Interviewer: The target is the sulfurtransferase complex subunit TusC from Cellvibrionaceae: MRRQLLFINRHSPYGESVARDALDAVMTAAAYDQHISLLFLDDGVFQLLVGQAPGSIAQKSLGASLPALPLYEVEDIYVHLGSLQARGLSPEDLILESVTLLDDAAVQALRARQDHILSF

The starting design is a 72-residue minibinder: SPSAQQYLDLIAEVVRQPPTDEERIAKGGALVAQSWMDGHEIDHDKLIRAAAGDSDLARRILREGLKILLRQ

Predicted complex (target, then binder):
Amino acid sequence: MRRQLLFINRHSPYGESVARDALDAVMTAAAYDQHISLLFLDDGVFQLLVGQAPGSIAQKSLGASLPALPLYEVEDIYVHLGSLQARGLSPEDLILESVTLLDDAAVQALRARQDHILSF
Amino acid sequence: SPSAQQYLDLIAEVVRQPPTDEERIAKGGALVAQSWMDGHEIDHDKLIRAAAGDSDLARRILREGLKILLRQ
């Protein structure tokens, strides 16, 4: 059965276990051919900044893995606009080619479409 | 049916019991999967706390829960 799964990412890429745990869970679900959506909000938006310094921790985050995710059919990637605004960031600060910006109502609609939600 | 917090409390009890990590992962994973099937969101920060701060055990419990759910 193909389910709609939402992975919400709330932590910066420099939180060691959380970034790895989120990627591990996404890759596990992708191996079962599920429909996967990723939402970055709160400090999770920092995972998507252009020009992130290469470090072992940042290289293992979902944000650092973004270019490889389409190979596993993980292509529905969303960013909460309010989270960017609260942090003084703009869309130009992000890797925008692979992400869609959502306002509060669109985030609620995304959540409502999901069969299961995981928050990291 | 149990609330999300009641499932987390059951997971914490499983983690405190003296069985092997394999048993903790199997029983904890089943509780995670059941919580999802009851319509609850899984909050990984709370799962880590339920695993007594053991983030590696929490990750293994979560992965097992996903496998149990998605094999259905």
């Amino acid at each position: 059965m193909r389910r709609q799964l939402l992975f919400i990412n709330r932590h910066s890429p420099y939180g060691e276990s959380v970034a790895r745990d989120a990627l591990d869970a996404v890759m596990t679900a992708a191996a079962y051919d599920q429909h996967i959506s990723l939402l970055f909000l709160d400090d999770g938006v920092f995972q998507l900044l252009v020009g992130q310094a290469p470090g072992s921790i940042a290289q293992k985050s979902l944000g650092a893995s973004l270019p490889a995710l389409p190979l596993y059919e993980v292509e529905d990637i969303y960013v909460h606009l309010g989270s960017l605004q609260a942090r003084g960031l703009s869309p130009e600060d992000l890797i925008l080619e692979s992400v869609t910006l959502l306002d509060d109502a669109a985030v609620q609609a995304l959540r409502a479409r999901q069969d299961h939600i995981l928050s990291f | 049916s149990p609330s999300a917090q009641q499932y987390l409390d059951l997971i914490a009890e499983v983690v405190r019991q003296p069985p092997t990590d394999e048993e903790r992962i199997a029983k904890g994973g089943a509780l995670v999967a059941q919580s999802w099937m009851d319509g609850h969101e899984i909050d990984h920060d709370k799962l880590i706390r339920a695993a007594a701060g053991d983030s590696d055990l929490a990750r293994r419990i979560l992965r097992e829960g996903l496998k149990i759910l998605l094999r259905q």

Where do they meet?

Designer: The complexes are modelled and the binding outcomes predicted from them, so nothing here is measured. The binder's backbone at Ile42 and His44 pairs with a target strand at Ile117 and Ser119. Binder helix 4 lies across the target helix running through Asp21, Asp24, Ala25, Ala29 and Tyr32, and also reaches the target's Leu118 and Phe120.

Interviewer: The first trial is Trp36Leu. In binder helix 2, the tryptophan rests against target His116 and Leu118 and hydrogen-bonds to the backbone of Ile117. What happens?

Designer: The variant is expected to be a stronger binder and becomes the template, the design that further substitutions build on. Leu36 keeps only the packing and backbone hydrogen bond with target His116. Among other shifts, binder Ile42 now meets target Leu118, so the smaller side chain may let its neighbours settle better.

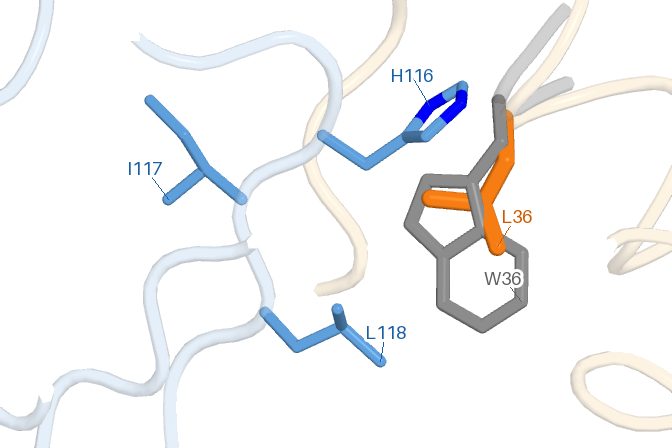
Trp36Leu, with the old side chain gray, the new one orange, and target His116, Ile117 and Leu118 blue. Only one of the repeated predictions is pictured each time, with dashes for its possible hydrogen bonds; only those that persist from model to model count as bonds in the text.

Interviewer: In that template, Ser55 of helix 4 hydrogen-bonds to target Ser17. What does Ser55Gln do?

Designer: It is about level by the score, so the template stays. The longer glutamine touches and hydrogen-bonds to target Asp21 instead, apparently an even exchange of polar partners.

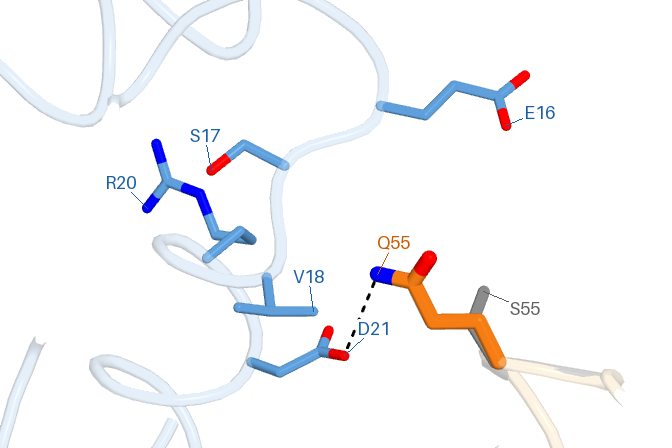
Ser55Gln beside target Ser17, Arg20 and Asp21.

Interviewer: Next is Leu66Lys + Leu69Ile + Leu70Lys, along helix 4. Leu66 touches target Ala25 and Leu118, Leu69 meets target Arg3 and His116, and Leu70 sits among target Arg3, Leu5, Ala29, Tyr32 and Gln34.

Designer: This is expected to be a far weaker binder, and it cannot be placed reliably on the target. Burying charged lysines against a largely nonpolar surface is the likely cost, though no single substitution can be blamed.

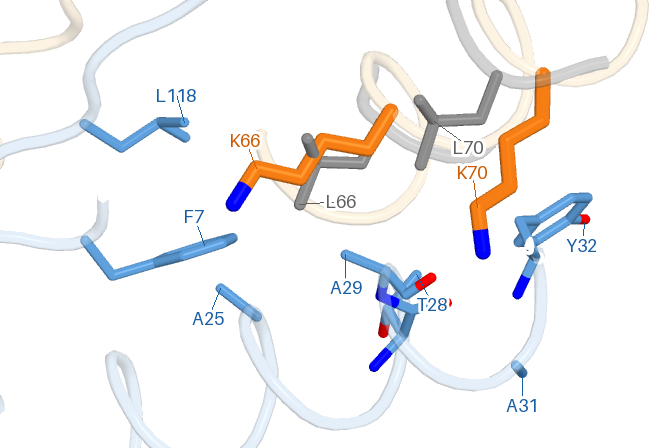
Leu70Lys and Leu66Lys laid onto the earlier design's pose, near target Ala25, Ala29, Tyr32 and Leu118.

Interviewer: What about Arg63Lys + Leu66Met + Leu69Asp? It changes two of those leucines and an arginine that forms a salt bridge with target Asp24 and touches Thr28.

Designer: It is inferior by the score. Lys63 keeps the bridge, Met66 extends to target Phe7, Thr28 and Ala29, and Asp69 pairs with target Arg3, while binder Arg59 loses its bridge to target Asp21. The added contacts may not repay the cost of ordering a flexible methionine and stripping water from an aspartate.

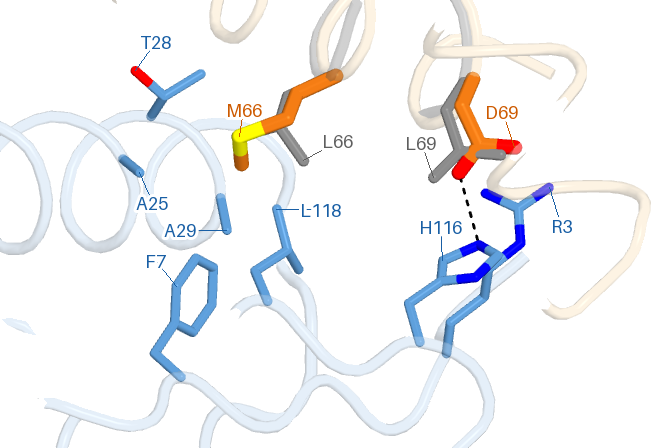
Leu66Met and Leu69Asp with target Arg3, Phe7, Ala25, His116 and Leu118.

Interviewer: Then comes Asp56Tyr + Leu70Thr + Arg71Phe, all in helix 4. Asp56 pairs with target Arg20, Leu70 fills the hollow by target Leu5 and Ala29, and Arg71 leans on target Tyr32.

Designer: A weaker binder is expected. Phe71 still meets target Tyr32, but Tyr56 finds no lasting partner, and Thr70 reaches only target Tyr32 and Gln34. Both the lost salt bridge and the underfilled hollow could contribute.

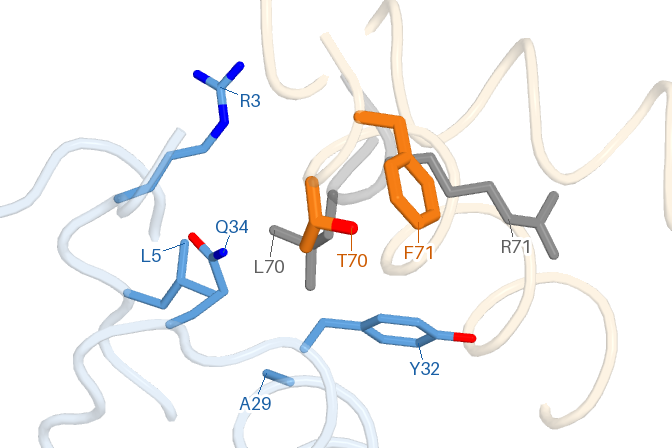
Leu70Thr and Arg71Phe with target Leu5, Ala29, Tyr32 and Gln34.

Interviewer: How does Arg63Gln fare, replacing the arginine paired with target Asp24?

Designer: Predicted binding is essentially unchanged, and the arginine stays. Gln63 hydrogen-bonds to target Thr28 and the backbone of Asp24. Those neutral interactions may make up for the salt bridge, suggesting that this position can do without a charge.

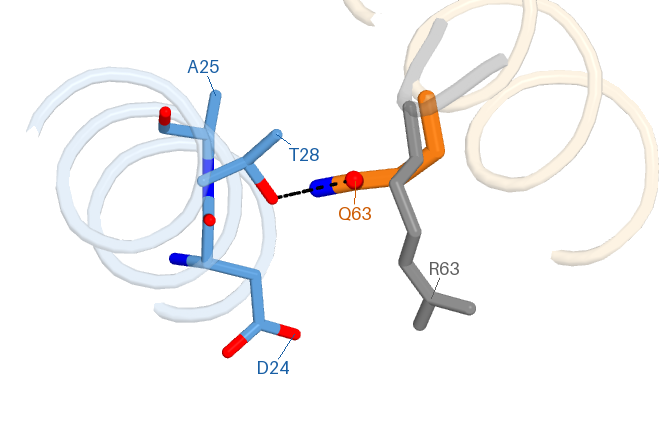
Arg63Gln beside target Asp24, Ala25 and Thr28.

Interviewer: And Leu70Gln alone, where the leucine sits between target Leu5, Ala29 and Tyr32?

Designer: That is far inferior by the score. Gln70 retains only target Tyr32, and farther away the binder loses interactions with target Arg10 and His11. Glutamine is close to leucine in size, so the likely trouble is its polar amide, which is poorly suited to a greasy hollow.

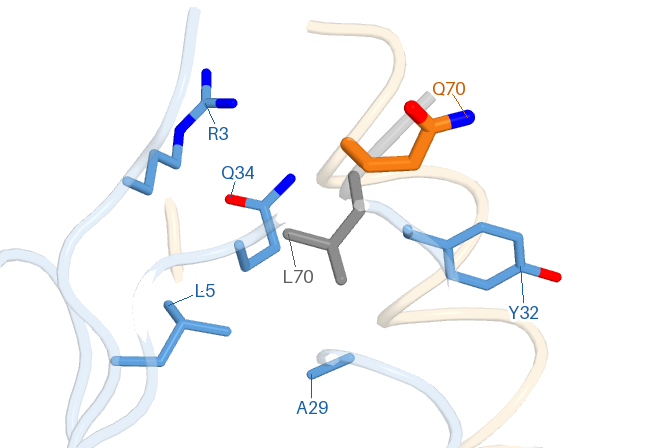
Leu70Gln among target Arg3, Leu5, Ala29, Tyr32 and Gln34.

Interviewer: In binder helix 3, His44 lies against target Asp21 and Phe120 and hydrogen-bonds to that aspartate. What follows from His44Phe?

Designer: It is expected to bind about equally well and is not adopted. Phe44 gives up the side-chain hydrogen bond but preserves the packing and the backbone pairing with target Ser119. A ring seems to supply much of what this position needs.

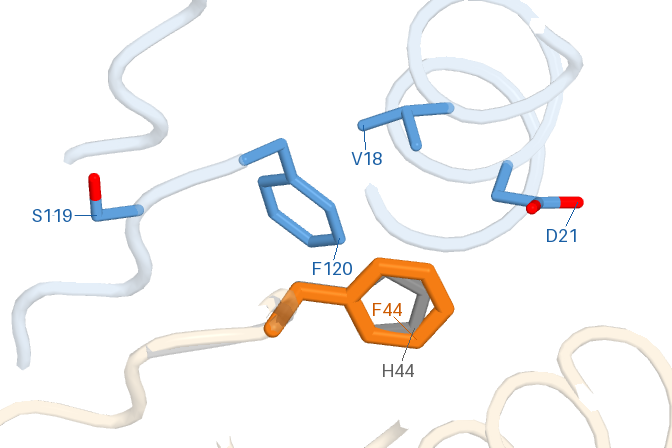
His44Phe with target Val18, Asp21, Ser119 and Phe120.

Interviewer: Lys67Val changes a helix 4 residue that rests on target Tyr32. Does it matter?

Designer: Hardly, by the score, and the template is unchanged. Valine touches the same tyrosine, which suggests that the lysine contributes through its hydrocarbon stem more than its charge.

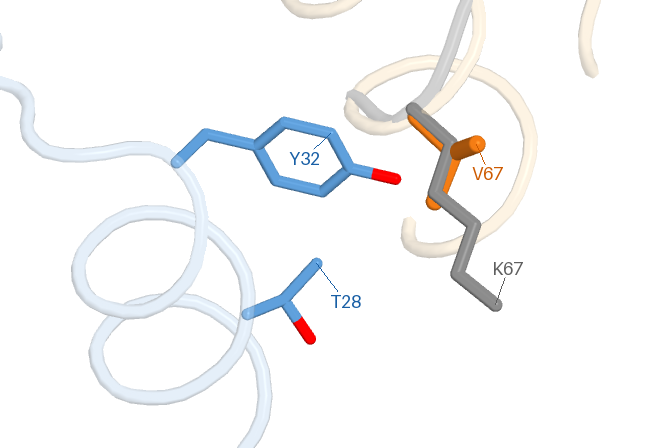
Lys67Val near target Thr28 and Tyr32.

Interviewer: Leu70Trp puts a large aromatic side chain where leucine contacts target Arg3, Leu5, Ala29, Tyr32 and Gln34. What is the prediction?

Designer: It is expected to be a much weaker binder. Trp70 still touches all of those except Arg3, so its contacts alone hardly explain the drop. Binder Leu66 does lose target Leu118, hinting that the bulky ring keeps the helix from seating properly.

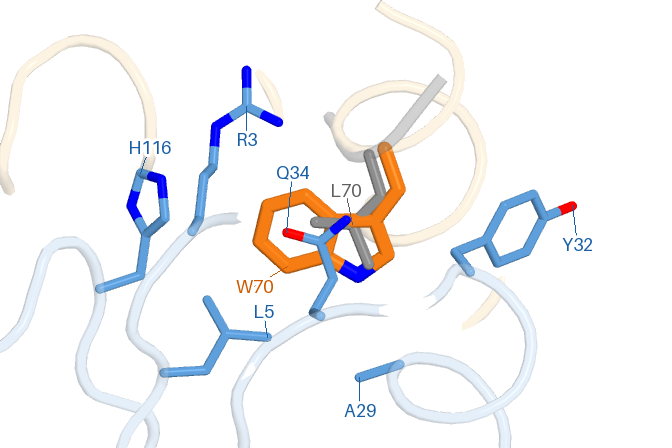
Leu70Trp among target Leu5, Ala29, Tyr32 and Gln34.

Interviewer: Now Glu41Ala + Leu66Asn + Arg71Tyr. Glu41, in the binder's loop, bridges to target Arg111 and touches Ile117. Leu66 covers target Ala25 and Leu118, and Arg71 meets target Tyr32.

Designer: By the score this is far inferior, with no trustworthy bound arrangement. Alanine cannot form the salt bridge, and asparagine brings a polar group to a nonpolar patch. Either could hurt, but the trial does not separate them from each other or from the tyrosine.

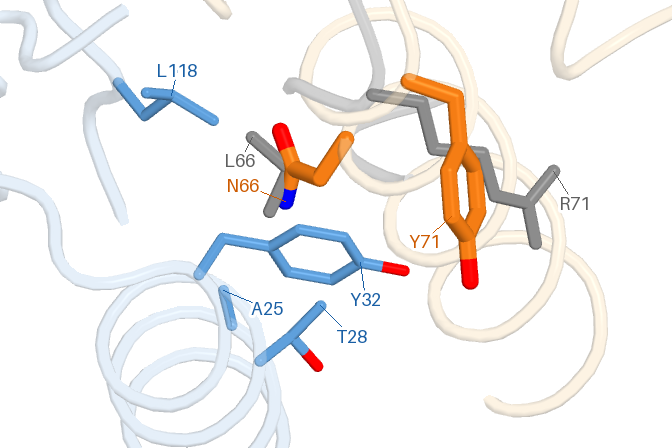
Leu66Asn and Arg71Tyr laid onto the earlier design's pose, near target Ala25, Thr28, Tyr32 and Leu118.

Interviewer: What of His44Phe + Asp45Glu + Leu69Phe? His44 sits on target Asp21 and Phe120, Asp45 engages target Arg10 and His11, and Leu69 lies against target His116.

Designer: The score barely moves, so none is kept. Phe44 packs as it did alone, Glu45 holds target His11 but loses Arg10, and Phe69 adds packing against target Arg3. Gains and losses may cancel.

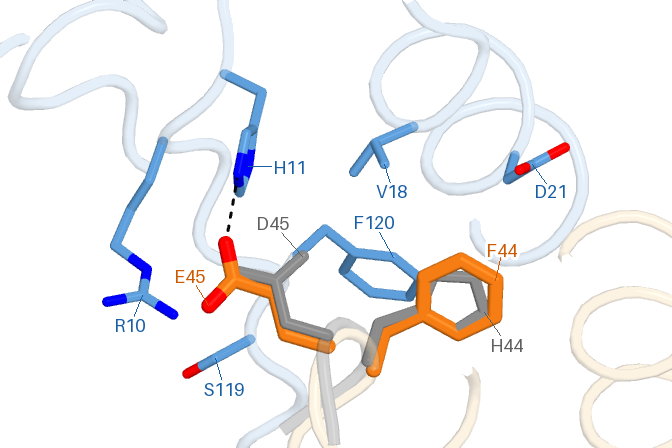
His44Phe and Asp45Glu with target Arg10, His11, Asp21 and Phe120.

Interviewer: Glu41Leu + Asp56Phe + Leu66Val replaces the acids paired with target Arg111 and Arg20, plus the leucine over target Ala25 and Leu118. How does it compare?

Designer: This variant is expected to be a weaker binder. Leu41 keeps only target Ile117, Phe56 makes no stable contact, and Val66 shifts to target Thr28 and Ala29. Binder Leu62 also comes away from target Leu118. Extra hydrophobic surface probably cannot replace the salt bridges and the leucine's reach.

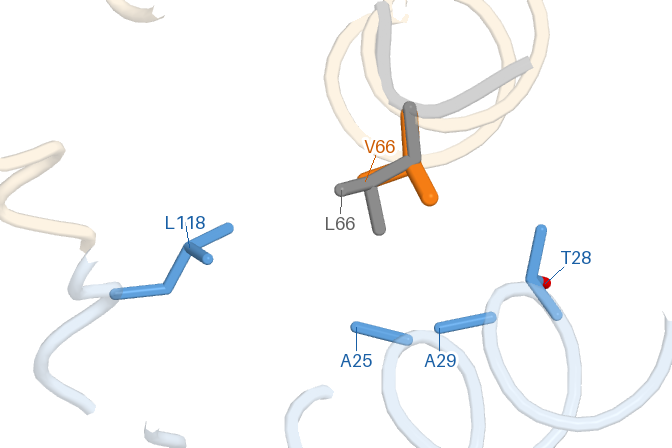
Leu66Val with target Ala25, Thr28, Ala29 and Leu118.

Interviewer: And Arg71Lys, at the end of helix 4 against target Tyr32?

Designer: It is comparable by the score, and Arg71 remains. Lysine lies on the same ring, presumably because either long side chain offers a similar surface.

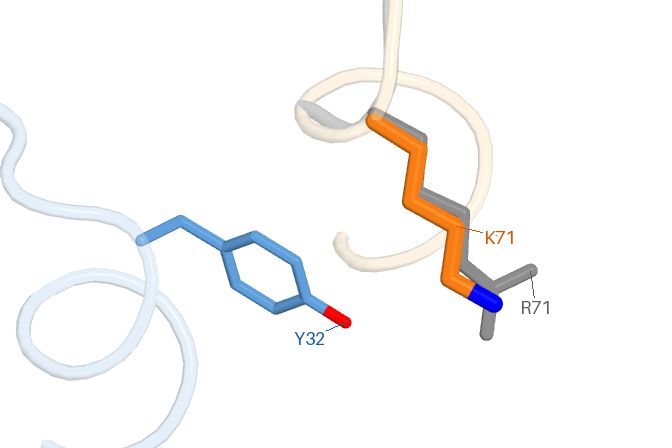
Arg71Lys beside target Tyr32.

Interviewer: Consider Leu36Asn + Glu41Tyr + Arg59Glu. Leu36 touches target His116 and Glu41 pairs with target Arg111. Arg59, in helix 4, bridges to target Asp21 and touches Asp24, though it is also near the target's positive Arg20.

Designer: A far weaker binder is expected, and its position on the target is uncertain. Glu59 might be repelled by the target's aspartates, while the other substitutions remove a nonpolar side chain and a salt-bridging acid. Their individual shares are unknown.

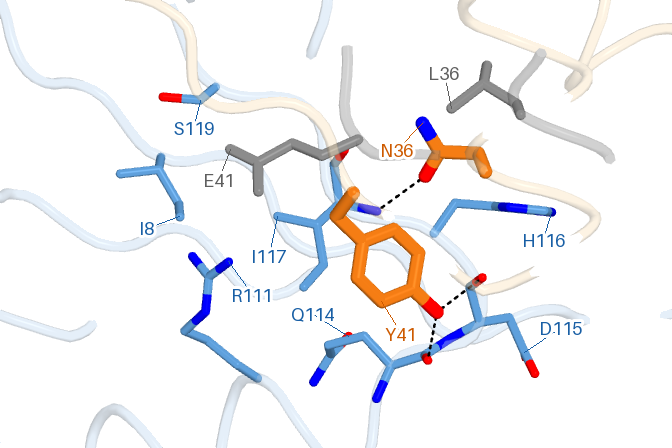
Glu41Tyr and Leu36Asn with target Arg111, His116, Ile117 and Ser119.

Interviewer: Next is Pro18Ser + His44Tyr + Ser55Gln. Pro18 is in a binder loop without lasting target contact, His44 meets target Asp21 and Phe120, and Ser55 bonds to target Ser17.

Designer: The combination is superior by the score and becomes the template. Tyr44 keeps the histidine's interactions and also reaches target Val18. Gln55 hydrogen-bonds to target Asp21, binder Arg59 loses its salt bridge there, and Ser18 has no steady partner. Tyrosine plausibly helps by combining a larger ring with a hydrogen-bond donor. Still, although Ser55Gln alone was neutral, nothing isolates the tyrosine's effect.

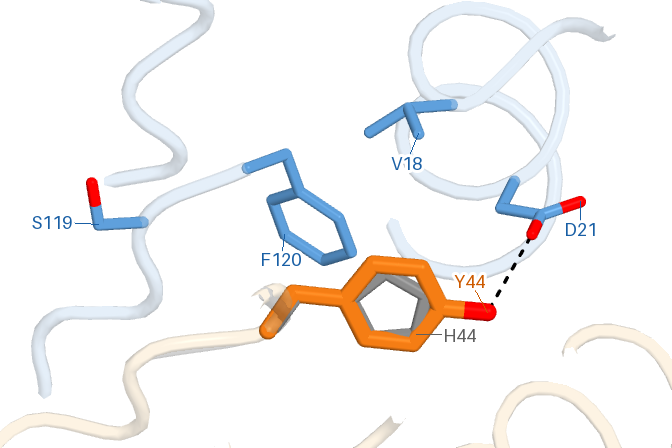
His44Tyr with target Val18, Asp21, Ser119 and Phe120.

Interviewer: On that template comes Asp45Met + Arg59Lys + Arg71Asn. Asp45 engages target Arg10 and His11, Arg59 touches target Asp21, and Arg71 touches target Tyr32.

Designer: Expected binding is about the same, so the template holds. Met45 lies against target His11 and Val18, Lys59 keeps target Asp21, and Asn71 adds a hydrogen bond to target Tyr32. These may offset the loss of the salt bridges from binder Asp43 and Asp45 to target Arg10.

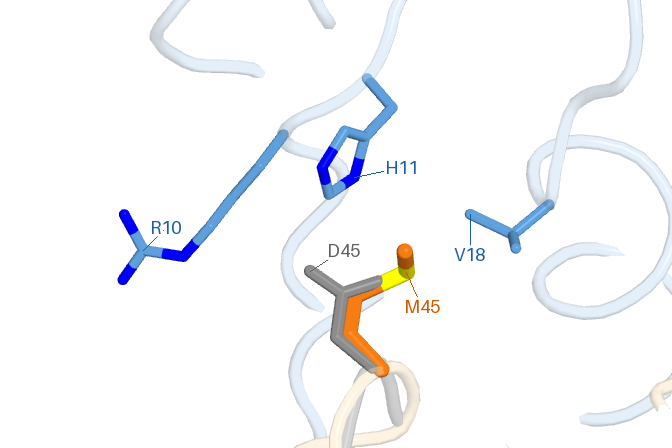
Asp45Met near target Arg10, His11 and Val18.

Interviewer: Asp43Asn neutralizes a loop residue paired with target Arg10. What results?

Designer: It is roughly equal by the score and is not carried forward. Asn43 only grazes target Arg10 and Ser119, while binder Glu41 and Ile42 gain hydrogen bonds to that serine. The salt bridge may be worth little, or those bonds may compensate.

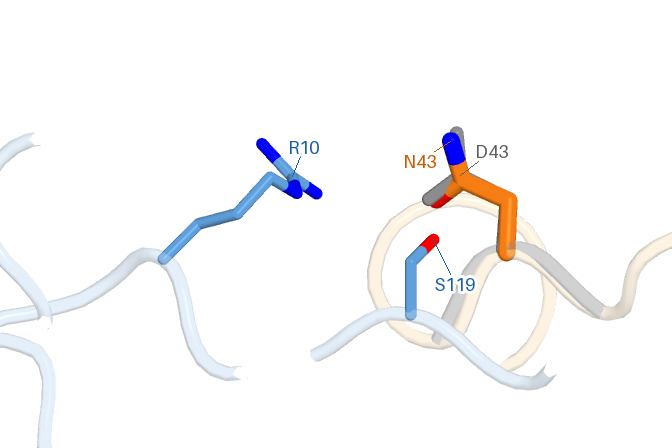
Asp43Asn beside target Arg10 and Ser119.

Interviewer: Which design is best overall?

Designer: The one carrying Pro18Ser + Trp36Leu + His44Tyr + Ser55Gln. It is expected to be a far stronger binder than the start, and its interface is modelled with confidence. Its sequence is: SPSAQQYLDLIAEVVRQSPTDEERIAKGGALVAQSLMDGHEIDYDKLIRAAAGDQDLARRILREGLKILLRQ

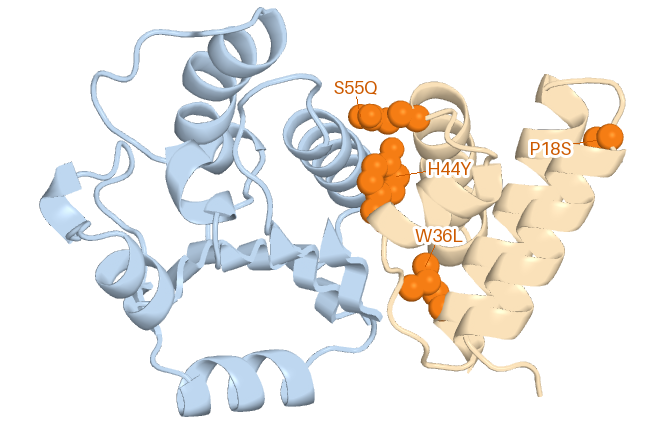
The final complex, with the target pale blue, the binder pale orange, and side chains that differ from the start as orange spheres.

Interviewer: So what does this target want from a binder?

Designer: The predictions favor a nonpolar face on helix 4, built from Leu62, Leu66 and Leu70, alongside backbone pairing with target Ile117 and Ser119. The clearest preference is leucine at 70, where both polar glutamine and bulky tryptophan are heavily penalized. Every replacement of Leu66 or Glu41 also fares worse, though always alongside other substitutions. Leucine is preferred to tryptophan at 36. Position 44 accommodates an aromatic ring, with tyrosine favored in the company of Ser18 and Gln55.

Binder positions 43, 45, 63, 67 and 71 are more forgiving, each giving up its charge in some variant with little predicted effect. The predictions argue against polar or charged side chains at 66 and 70, against changing the bulk at 70, and, more tentatively, against removing the acids at 41 and 56 or placing one at 59, facing the target's Asp21 and Asp24.